Client: The target is an isochorismatase family protein from Clostridium sp. CM027.

Target sequence: MKIVNNYIYSKDKGNAFSNPKLDSFLKQNHINEVFIVGLDATACVYRTSIGAIDKGYKSIVLEDAIVTSNMRKMPKILEKYENEGILLTTIQKFKQNK

Starting antibody Fv: VH: QVQLVQSGAEVKKPGSSVKVSCKASGGTLSLGETSWVRQAPGQGLEWMGWIYLVVDKTNYAQKFQGRVIITADESSNTAYMELNSLKSEDTAVYYCAKEISDLIPVGDFFVLTLEIIWGQGTMVTVSS VL: DIVLTQTPLSLPVSLGDQASISCRSSQSVVHRRGVLLLHWYLQKPGQSPKLLIYKTSIRASGVPDRFSGSGSGTDFTLKISRVEAEDLGVYFCSQEVLPLYTTFGAGTKLELK

A model of the two together, with the target as the first chain:
């Protein structure tokens, strides 16, 4: 199992899957699901989540581990995520299972 | 090593219900999808639905919508499939199938490996 | 829903033969991020199904390299370069519409002549 860090793939244009090395690494390791956190929920998190779906991965976001400048918009942002096929979980649910 | 053990065979009358259990050992049911698939004698595979506890979702095949209920109990690490209003054509072996995963940190991500294991199957016979 | 058509439904072989099984999907269009993934399963006599190939061409763990998958659009093929006795059974293609549902083809029985 390889240890992967930010150096191995670029976050260019806010979509981690824009770097083909990421997809290649995940395929080599038989990965089918990706759990995503970070910022911004309207930008990098969203674009990376969509990039994962477009490459055939289940895309899951920890909804309480993402942020945006106007947090009052978060319910609508999360609704958009679900409409795009992005699945949602929480930090607590994720940690309790591993 | 994760294993799935299903409840024993059942004989049911038309119009009744059946609830099949699928207990996981050696791993958690919560992470990754747990699916139910049936196979009538001499026939192919028919997907019924899945449950994914970490994302708190279930989905059902259109054919079974309204008759199937898929649930899970995290404390007993057991999934259940209940099929209502049984008919003779529901006679089949019912399988649970589980995505087994190793959680791997990758930069800003956590990722799950793909491995699928199946339970041994539960024969449900519907007859008068 | 997607319909998968497998051909042939029965494939008699001799050991050592090359075998080829086709799966045709009724749809190839991604809609509302419903990404279509094509998989292959093997069910040996008296056993539960097991994943063989996923995402068209990636062998599952422990699957020997005599199994290969290919295809694009609506047409997919599973090939076995040299059939061995342990390969006998029923092969199912399956199409997953992420993250929504899965469907199966009717199966192809690989059996001795």
């Amino acid at each position: 199992m390889k240890i992967v860090n930010n150096y191995i793939y670029s976050k260019d244009k806010g979509n981690a899957f824009s770097n083909p090395k990421l997809d290649s690494f995940l395929k080599q390791n038989h990965i089918n699901e990706v759990f995503i956190v970070g910022l911004d929920a309207t930008a990098c998190v969203y674009r990376t989540s969509i990039g994962a779906i477009d490459k055939g991965y289940k895309s899951i976001v920890l909804e309480d581990a993402i942020v945006t400048s106007n947090m009052r918009k978060m319910p609508k942002i999360l609704e958009k995520y679900e409409n795009e096929g992005i699945l949602l979980t929480t930090i607590q649910k994720f940690k309790q299972n591993k | 090593q994760v294993q799935l053990v299903q409840s024993g065979a059942e004989v049911k009358k038309p119009g009744s219900s059946v609830k099949v259990s699928c207990k996981a050992s050696g791993g958690t049911l919560s992470l990754g999808e747990t699916s139910w698939v049936r196979q009538a004698p001499g026939q192919g595979l028919e997907w019924m639905g899945w449950i994914y506890l970490v994302v708190d979702k279930t989905n059902y095949a259109q054919k079974f919508q309204g008759r199937v209920i898929i649930t899970a109990d995290e404390s007993s690490n057991t999934a259940y499939m209940e099929l209502n209003s049984l008919k003779s054509e529901d006679t089949a072996v019912y399988y649970c199938a589980k995505e087994i995963s190793d959680l791997i940190p990758v930069g800003d991500f956590f990722v799950l490996t793909l491995e699928i294991i199946w339970g041994q199957g539960t024969m449900v016979t519907v007859s008068s | 829903d997607i319909v998968l058509t497998q051909t042939p439904l029965s494939l008699p072989v001799s050991l050592g033969d090359q075998a080829s099984i086709s799966c045709r999907s009724s749809q190839s269009v991604v809609h509302r991020r419903g990404v279509l993934l094509l998989h292959w399963y093997l069910q040996k006599p008296g056993q539960s199904p097991k994943l063989l190939i996923y995402k068209t061409s990636i062998r599952a763990s422990g699957v020997p390299d005599r199994f290969s998958g290919s295809g694009s659009g609506t047409d997919f093929t599973l090939k076995i370069s040299r059939v061995e006795a342990e390969d006998l059974g029923v092969y199912f293609c399956s199409q997953e519409v992420l993250p929504l549902y899965t469907t199966f083809g009717a199966g192809t029985k690989l059996e001795l002549k």

Consultant: Every binding verdict here comes from a predicted interface, so structures and outcomes alike are computed, not measured.

Client: Numbering sequentially along the heavy chain (HC) and light chain (LC), is HC I104M+P105R+T113R bad news for binding?

Consultant: No, good news: predicted binding rises, and this becomes the working design. All three sit in CDR-H3. HC M104 grazes target M1 and I31 as isoleucine did, while HC R105 gains a light touch on target I3. HC R113 trades threonine's packing against target I31 for glancing contact along N29 to N32. Elsewhere, HC V106 settles against target L26. Removing proline may free the loop's backbone, but no single substitution can take the credit.

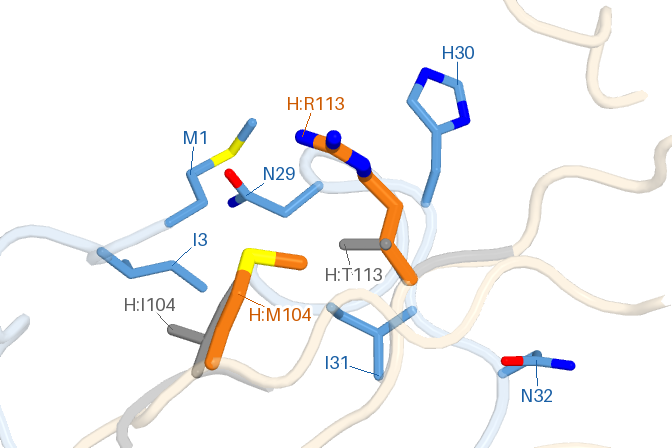
HC T113R and I104M near target M1, I3 and N29 to N32, with old side chains gray, new ones orange and target residues blue. The close-ups each come from a single predicted structure, whose polar contacts are dashed; only those that persist from model to model count as bonds in the text.

Client: If HC Y52D+L112V with LC P99S were made, would binding suffer?

Consultant: Yes, predicted binding would suffer badly. In CDR-H2, HC Y52 hydrogen-bonds to target E33 and rests against E33 and I60. Aspartate puts a negative charge beside that glutamate, and it pairs with target K58 while HC E99 loses its own bridge there. HC V112 keeps leucine's contacts, but LC S99 in CDR-L3 loses proline's fit against target G85 and L87. Charge repulsion is one plausible contributor.

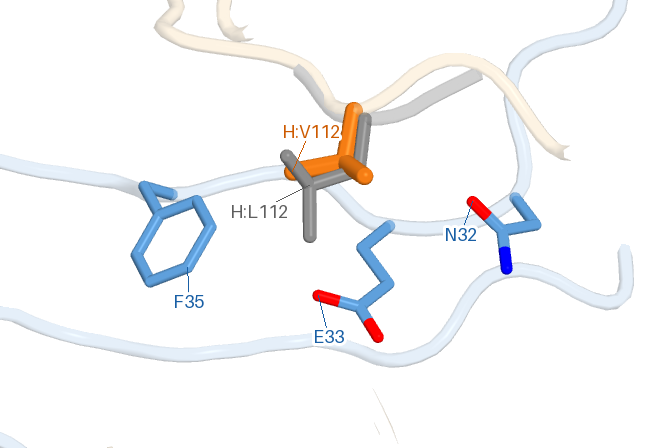
HC L112V beside target N32, E33 and F35.

Client: What does HC Y52G do to binding?

Consultant: It weakens predicted binding sharply. Glycine has no side chain to replace the ring and hydroxyl that meet target E33. The modelled complex is too uncertain to describe new contacts, but this lone substitution suggests the tyrosine is an anchor.

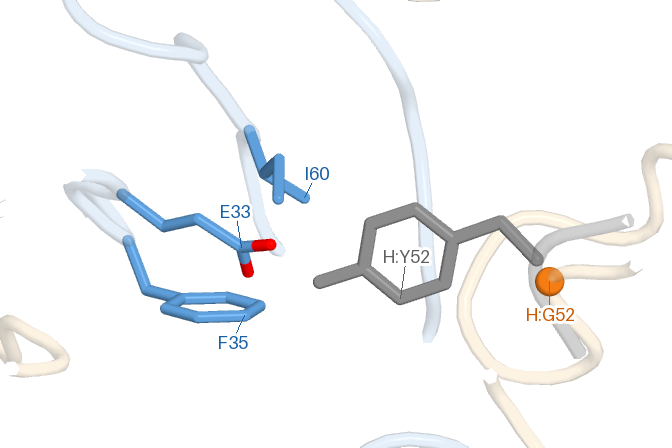
HC Y52G with target E33, F35 and I60.

Client: Real talk, is HC G107S bad news?

Consultant: No, the prediction is neutral. This CDR-H3 glycine has no consistent partner, and serine only brushes target Y7, I8 and Y9, apparently too lightly to matter. The working design keeps glycine.

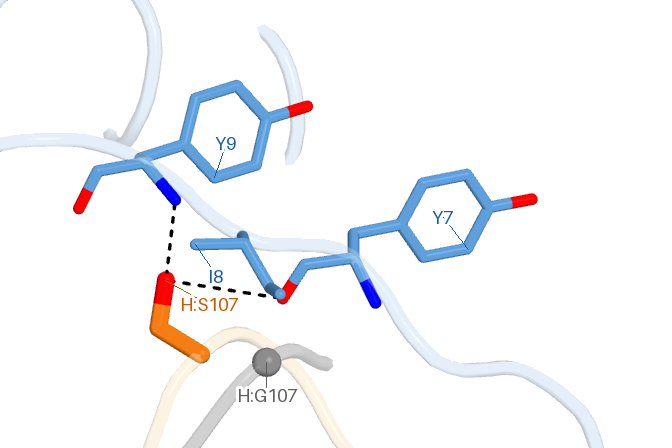
HC G107S near target Y7, I8 and Y9.

Client: If HC F110L were made, would binding suffer?

Consultant: No, it is expected to hold steady. Leucine preserves this CDR-H3 position's backbone hydrogen bond and side-chain contact with target F35, while exchanging target F94 for M1. Either hydrophobic residue seems to serve, and phenylalanine stays.

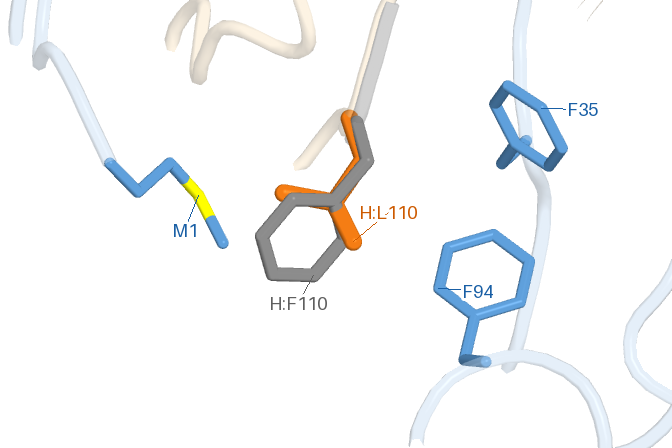
HC F110L among target M1, F35 and F94.

Client: What does HC Y52N do to binding?

Consultant: It weakens predicted binding. Asparagine holds neither target E33 nor I60, and a new salt bridge between HC K57 and target E82 does not make up the difference. Since asparagine is uncharged, avoiding repulsion is evidently not enough. The position probably needs tyrosine's reach and bulk.

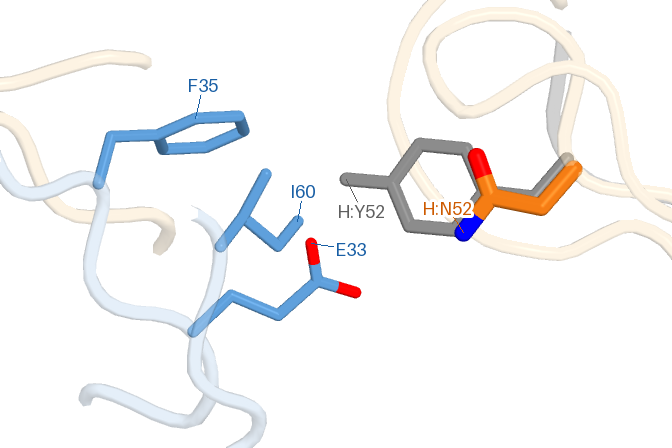
HC Y52N with target E33, F35 and I60.

Client: Is LC R33T bad news for binding?

Consultant: No, predicted binding is about the same. The CDR-L1 arginine forms salt bridges with target D54 and E84 and lies against I50, and threonine gives all that up. Salt bridges can cost about as much in lost hydration as they return, which may apply here. Arginine stays.

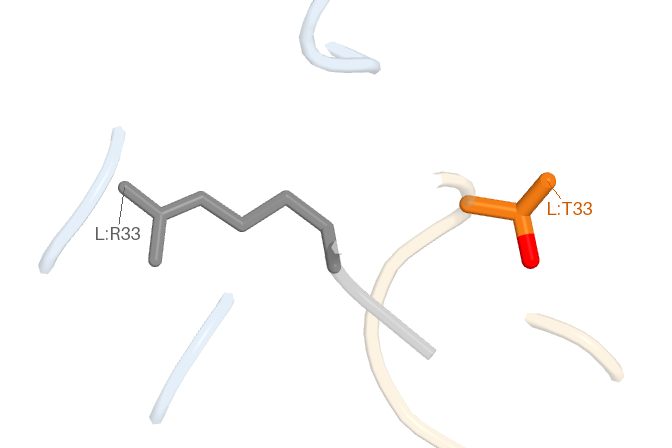
LC R33T, with the old binder laid onto the new pose and no target residue near enough to draw.

Client: If HC T28H+S101Y+V111L were made, would binding suffer?

Consultant: Yes, predicted binding would drop. HC position 28 in CDR-H1 skims target N97 either way, and HC position 101 in CDR-H3 remains unengaged. HC V111 nestles against target I31 and V34, whereas leucine only grazes I31 and E33. Nearby, HC V106 loses target L26 and HC F109 loses target L22. Leucine may unsettle this hydrophobic patch, though its effect is not isolated.

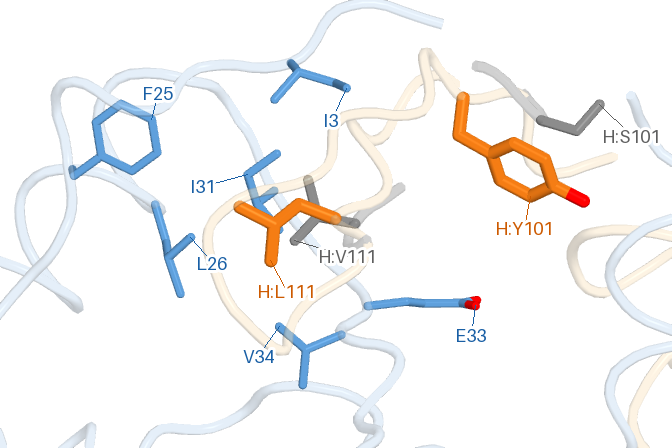
HC V111L and S101Y with target F25, L26, I31, E33 and V34.

Client: What does HC S30A do to binding?

Consultant: Nothing notable; computed binding holds steady. Alanine sits more snugly against target N97 than this CDR-H1 serine does, but the gain appears unimportant and is not carried forward.

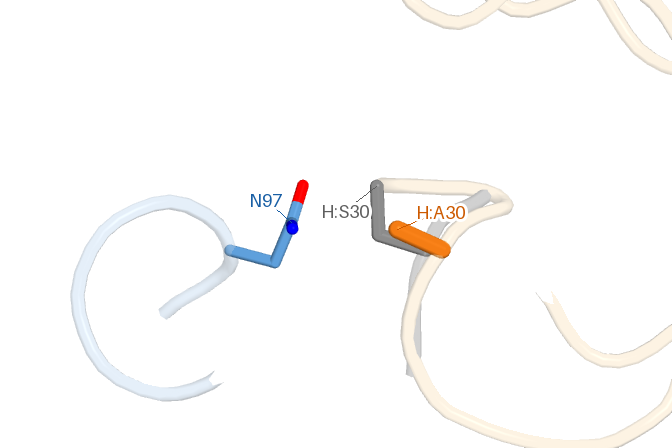
HC S30A beside target N97.

Client: Is HC V54L+M104I+R113I bad news?

Consultant: Yes, predicted binding suffers. HC L54 in CDR-H2 keeps valine's backbone bond to target T89 and also reaches F35 and K93. HC I104 and I113 make only faint contacts, like the residues they replace, around the target's N-terminus and N29 to N32. The contacts don't explain the decline.

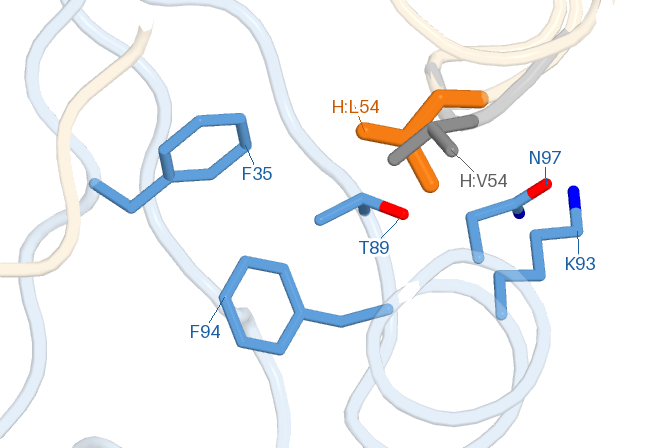
HC V54L with target F35, T89 and K93.

Client: If HC Y52S+S101R+L114M were made, would binding suffer?

Consultant: Yes, the predicted loss is large. In the working design, HC Y52 holds target E33, HC S101 has no regular partner, and HC L114 bonds to the backbone of target H30 while leaning on N32. The variant cannot be placed reliably. Losing tyrosine fits the earlier declines, but the other substitutions may contribute.

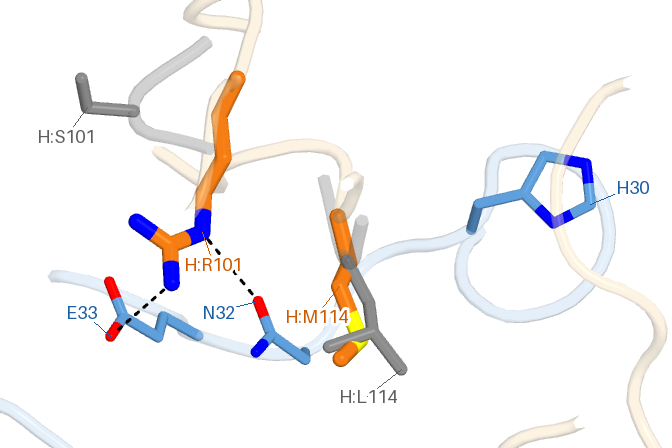
HC L114M and S101R with target H30, N32 and E33.

Client: What does HC D108E do to binding?

Consultant: It strengthens predicted binding and joins the working design. The CDR-H3 aspartate just brushes target I8, while the longer glutamate also edges up to K11. Next door, HC G107 gains a backbone hydrogen bond with target N5, and farther away HC T28 bonds to target N97. Carrying the negative charge toward the lysine may help seat the loop.

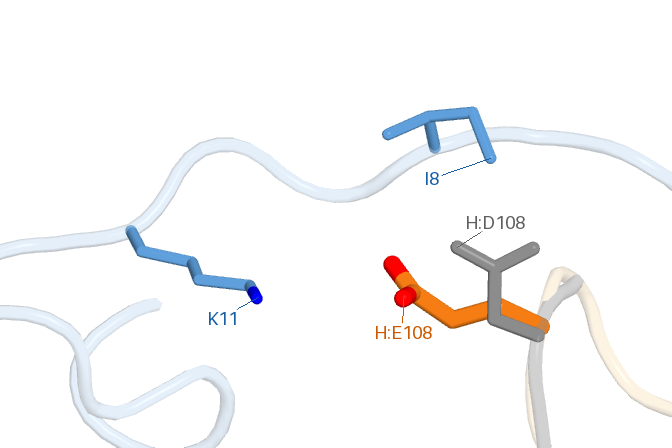
HC D108E near target I8 and K11.

Client: Real talk, is HC V54I bad news?

Consultant: No, it's neutral news in the prediction. Isoleucine keeps the backbone bond to target T89 and shifts its side-chain contact to F35, K93 and N97, while HC V55 loses target I60. These changes may cancel out, and valine stays.

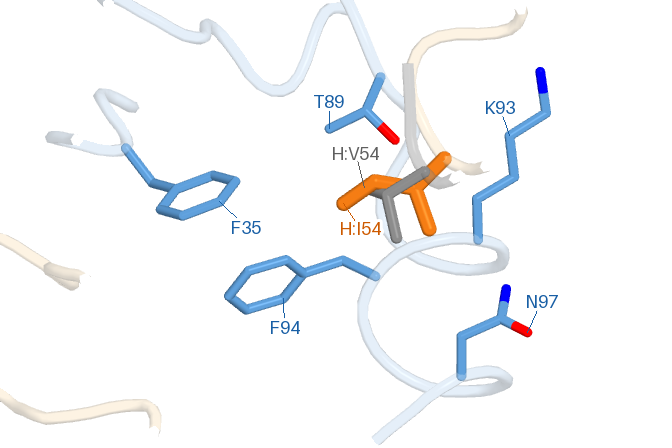
HC V54I with target F35, T89, K93 and N97.

Client: If LC S61D were made, would binding suffer?

Consultant: No, modelled binding would hold steady. This CDR-L2 serine makes no lasting contact, and aspartate only skims target H30, so the position looks peripheral. The working design is unchanged.

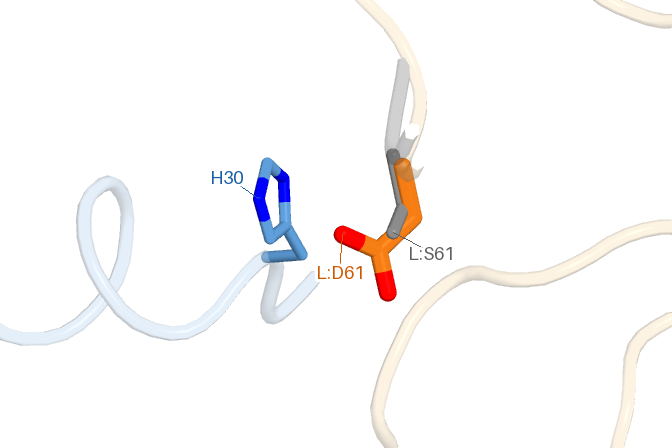
LC S61D near target H30.

Client: What does HC V54I+L112F with LC I58N do to binding?

Consultant: It greatly weakens predicted binding. HC F112 keeps leucine's backbone bonds to target N32 and E33 and its contact with F35. HC I54 also meets target F35, but HC F110 no longer rests against it. In CDR-L2, LC N58 loses isoleucine's contact with target K27. Since HC V54I alone is neutral, I suspect crowding around target F35, the lost LC contact, or both.

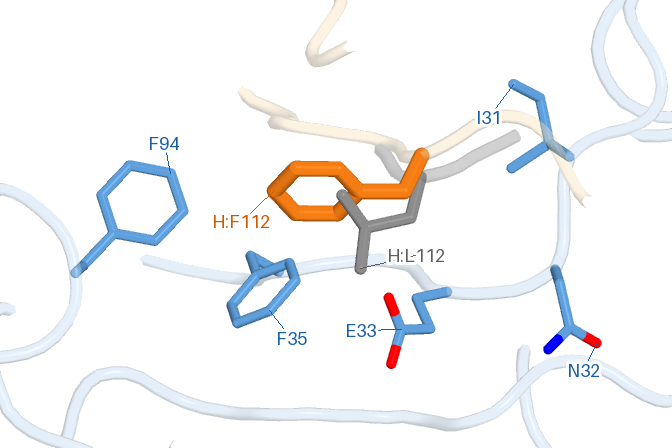
HC L112F with target N32, E33, F35 and F94.

Client: Is HC I100G+L114Y with LC S61D bad news?

Consultant: No, good news: predicted binding rises, and all three enter the working design. HC Y114, like leucine, bonds to the backbone of target H30 and lies against N32. Neither HC position 100 in CDR-H3 nor LC position 61 engages the target before or after. Elsewhere, LC E96 gains a salt bridge with target K58, while HC Y52 slips off target I60. LC S61D is neutral alone, so the HC substitutions may help by adjusting the loop's seating, but the direct contacts leave that open.

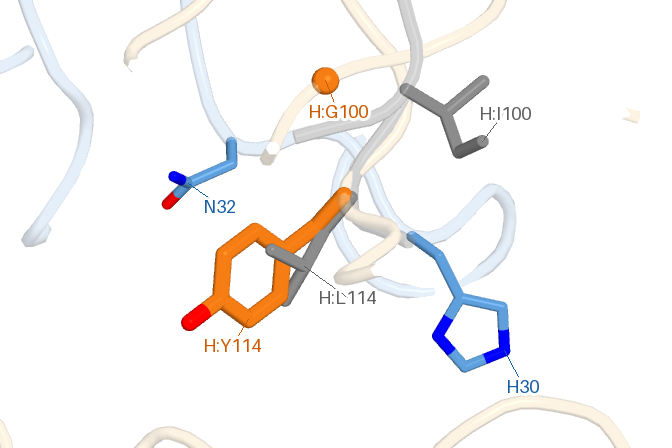
HC L114Y and I100G with target H30 and N32.

Client: If HC L112G were made, would binding suffer?

Consultant: Yes, predicted binding would fall. Glycine retains the backbone bonds to target N32 and E33 but loses leucine's packing against E33 and F35. HC R105 also loses a backbone bond to target K2. Backbone pairing here apparently needs the support of a side chain covering the target's strand.

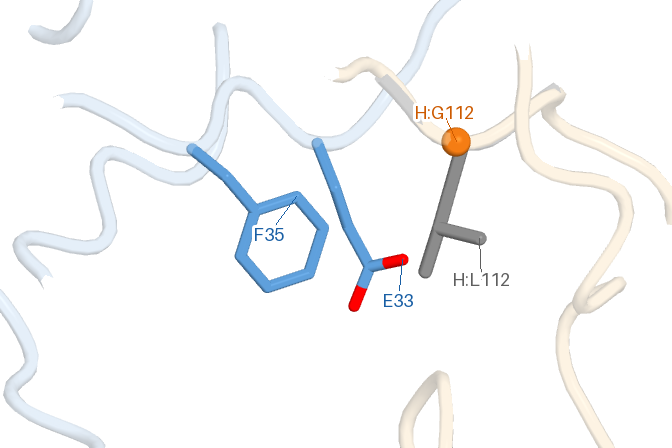
HC L112G beside target E33 and F35.

Client: What does HC G107Y+V111Y+L112Y do to binding?

Consultant: It weakens predicted binding severely. Large rings replace the glycine bonded to target N5, the valine against target I31 and V34, and the leucine over target E33 and F35. No dependable arrangement emerges, so the new contacts are unknown. Too much bulk in a close-fitting loop is a reasonable guess.

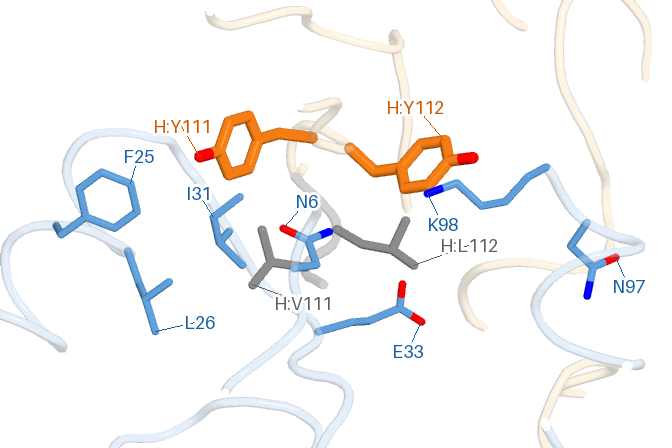
HC L112Y and V111Y with target F25, L26, I31 and E33.

Client: Which design comes out best overall?

Consultant: The working design with HC I100G+I104M+P105R+D108E+T113R+L114Y and LC S61D. Its predicted binding is far better than the starting design's, and its interface is modelled with confidence.

Its sequence: VH: QVQLVQSGAEVKKPGSSVKVSCKASGGTLSLGETSWVRQAPGQGLEWMGWIYLVVDKTNYAQKFQGRVIITADESSNTAYMELNSLKSEDTAVYYCAKEGSDLMRVGEFFVLRYEIIWGQGTMVTVSS VL: DIVLTQTPLSLPVSLGDQASISCRSSQSVVHRRGVLLLHWYLQKPGQSPKLLIYKTSIRADGVPDRFSGSGSGTDFTLKISRVEAEDLGVYFCSQEVLPLYTTFGAGTKLELK

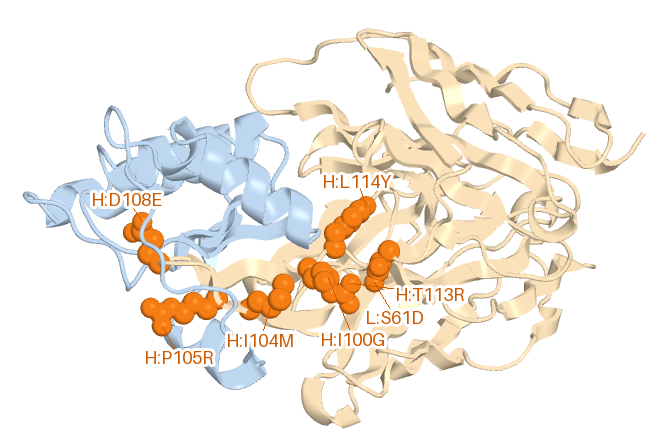
The whole final complex, with the target pale blue, the binder pale orange and side chains that differ from the start as orange spheres.

Client: So what does this target want from a binder?

Consultant: The predictions favor a CDR-H3 that pairs backbone to backbone with the target. HC F110, L112 and Y114 run along target H30 to F35, while HC R105 and G107 pair with target K2, V4 and N5. They also favor glutamate over aspartate at HC 108, where the final design forms a salt bridge with target K11.

Around that pairing, they favor hydrophobic side chains of matched size: valine at HC 111, leucine at HC 112, and phenylalanine or leucine at HC 110. HC F109 sits among target L22, V34 and I36, although no variant tests it. Outside that loop, they favor tyrosine at HC 52 to hold target E33. Acidic partners surround target K58 in the final design, namely HC E33, HC E99 and LC E96.

The predictions argue against shrinking HC Y52 or stripping the side chain from HC L112. Enlarging HC 111 or 112 also looks risky, though that evidence comes only from combined substitutions. Extra contact at HC 30 or 54 brings no predicted gain, and the salt bridges of LC R33 appear dispensable.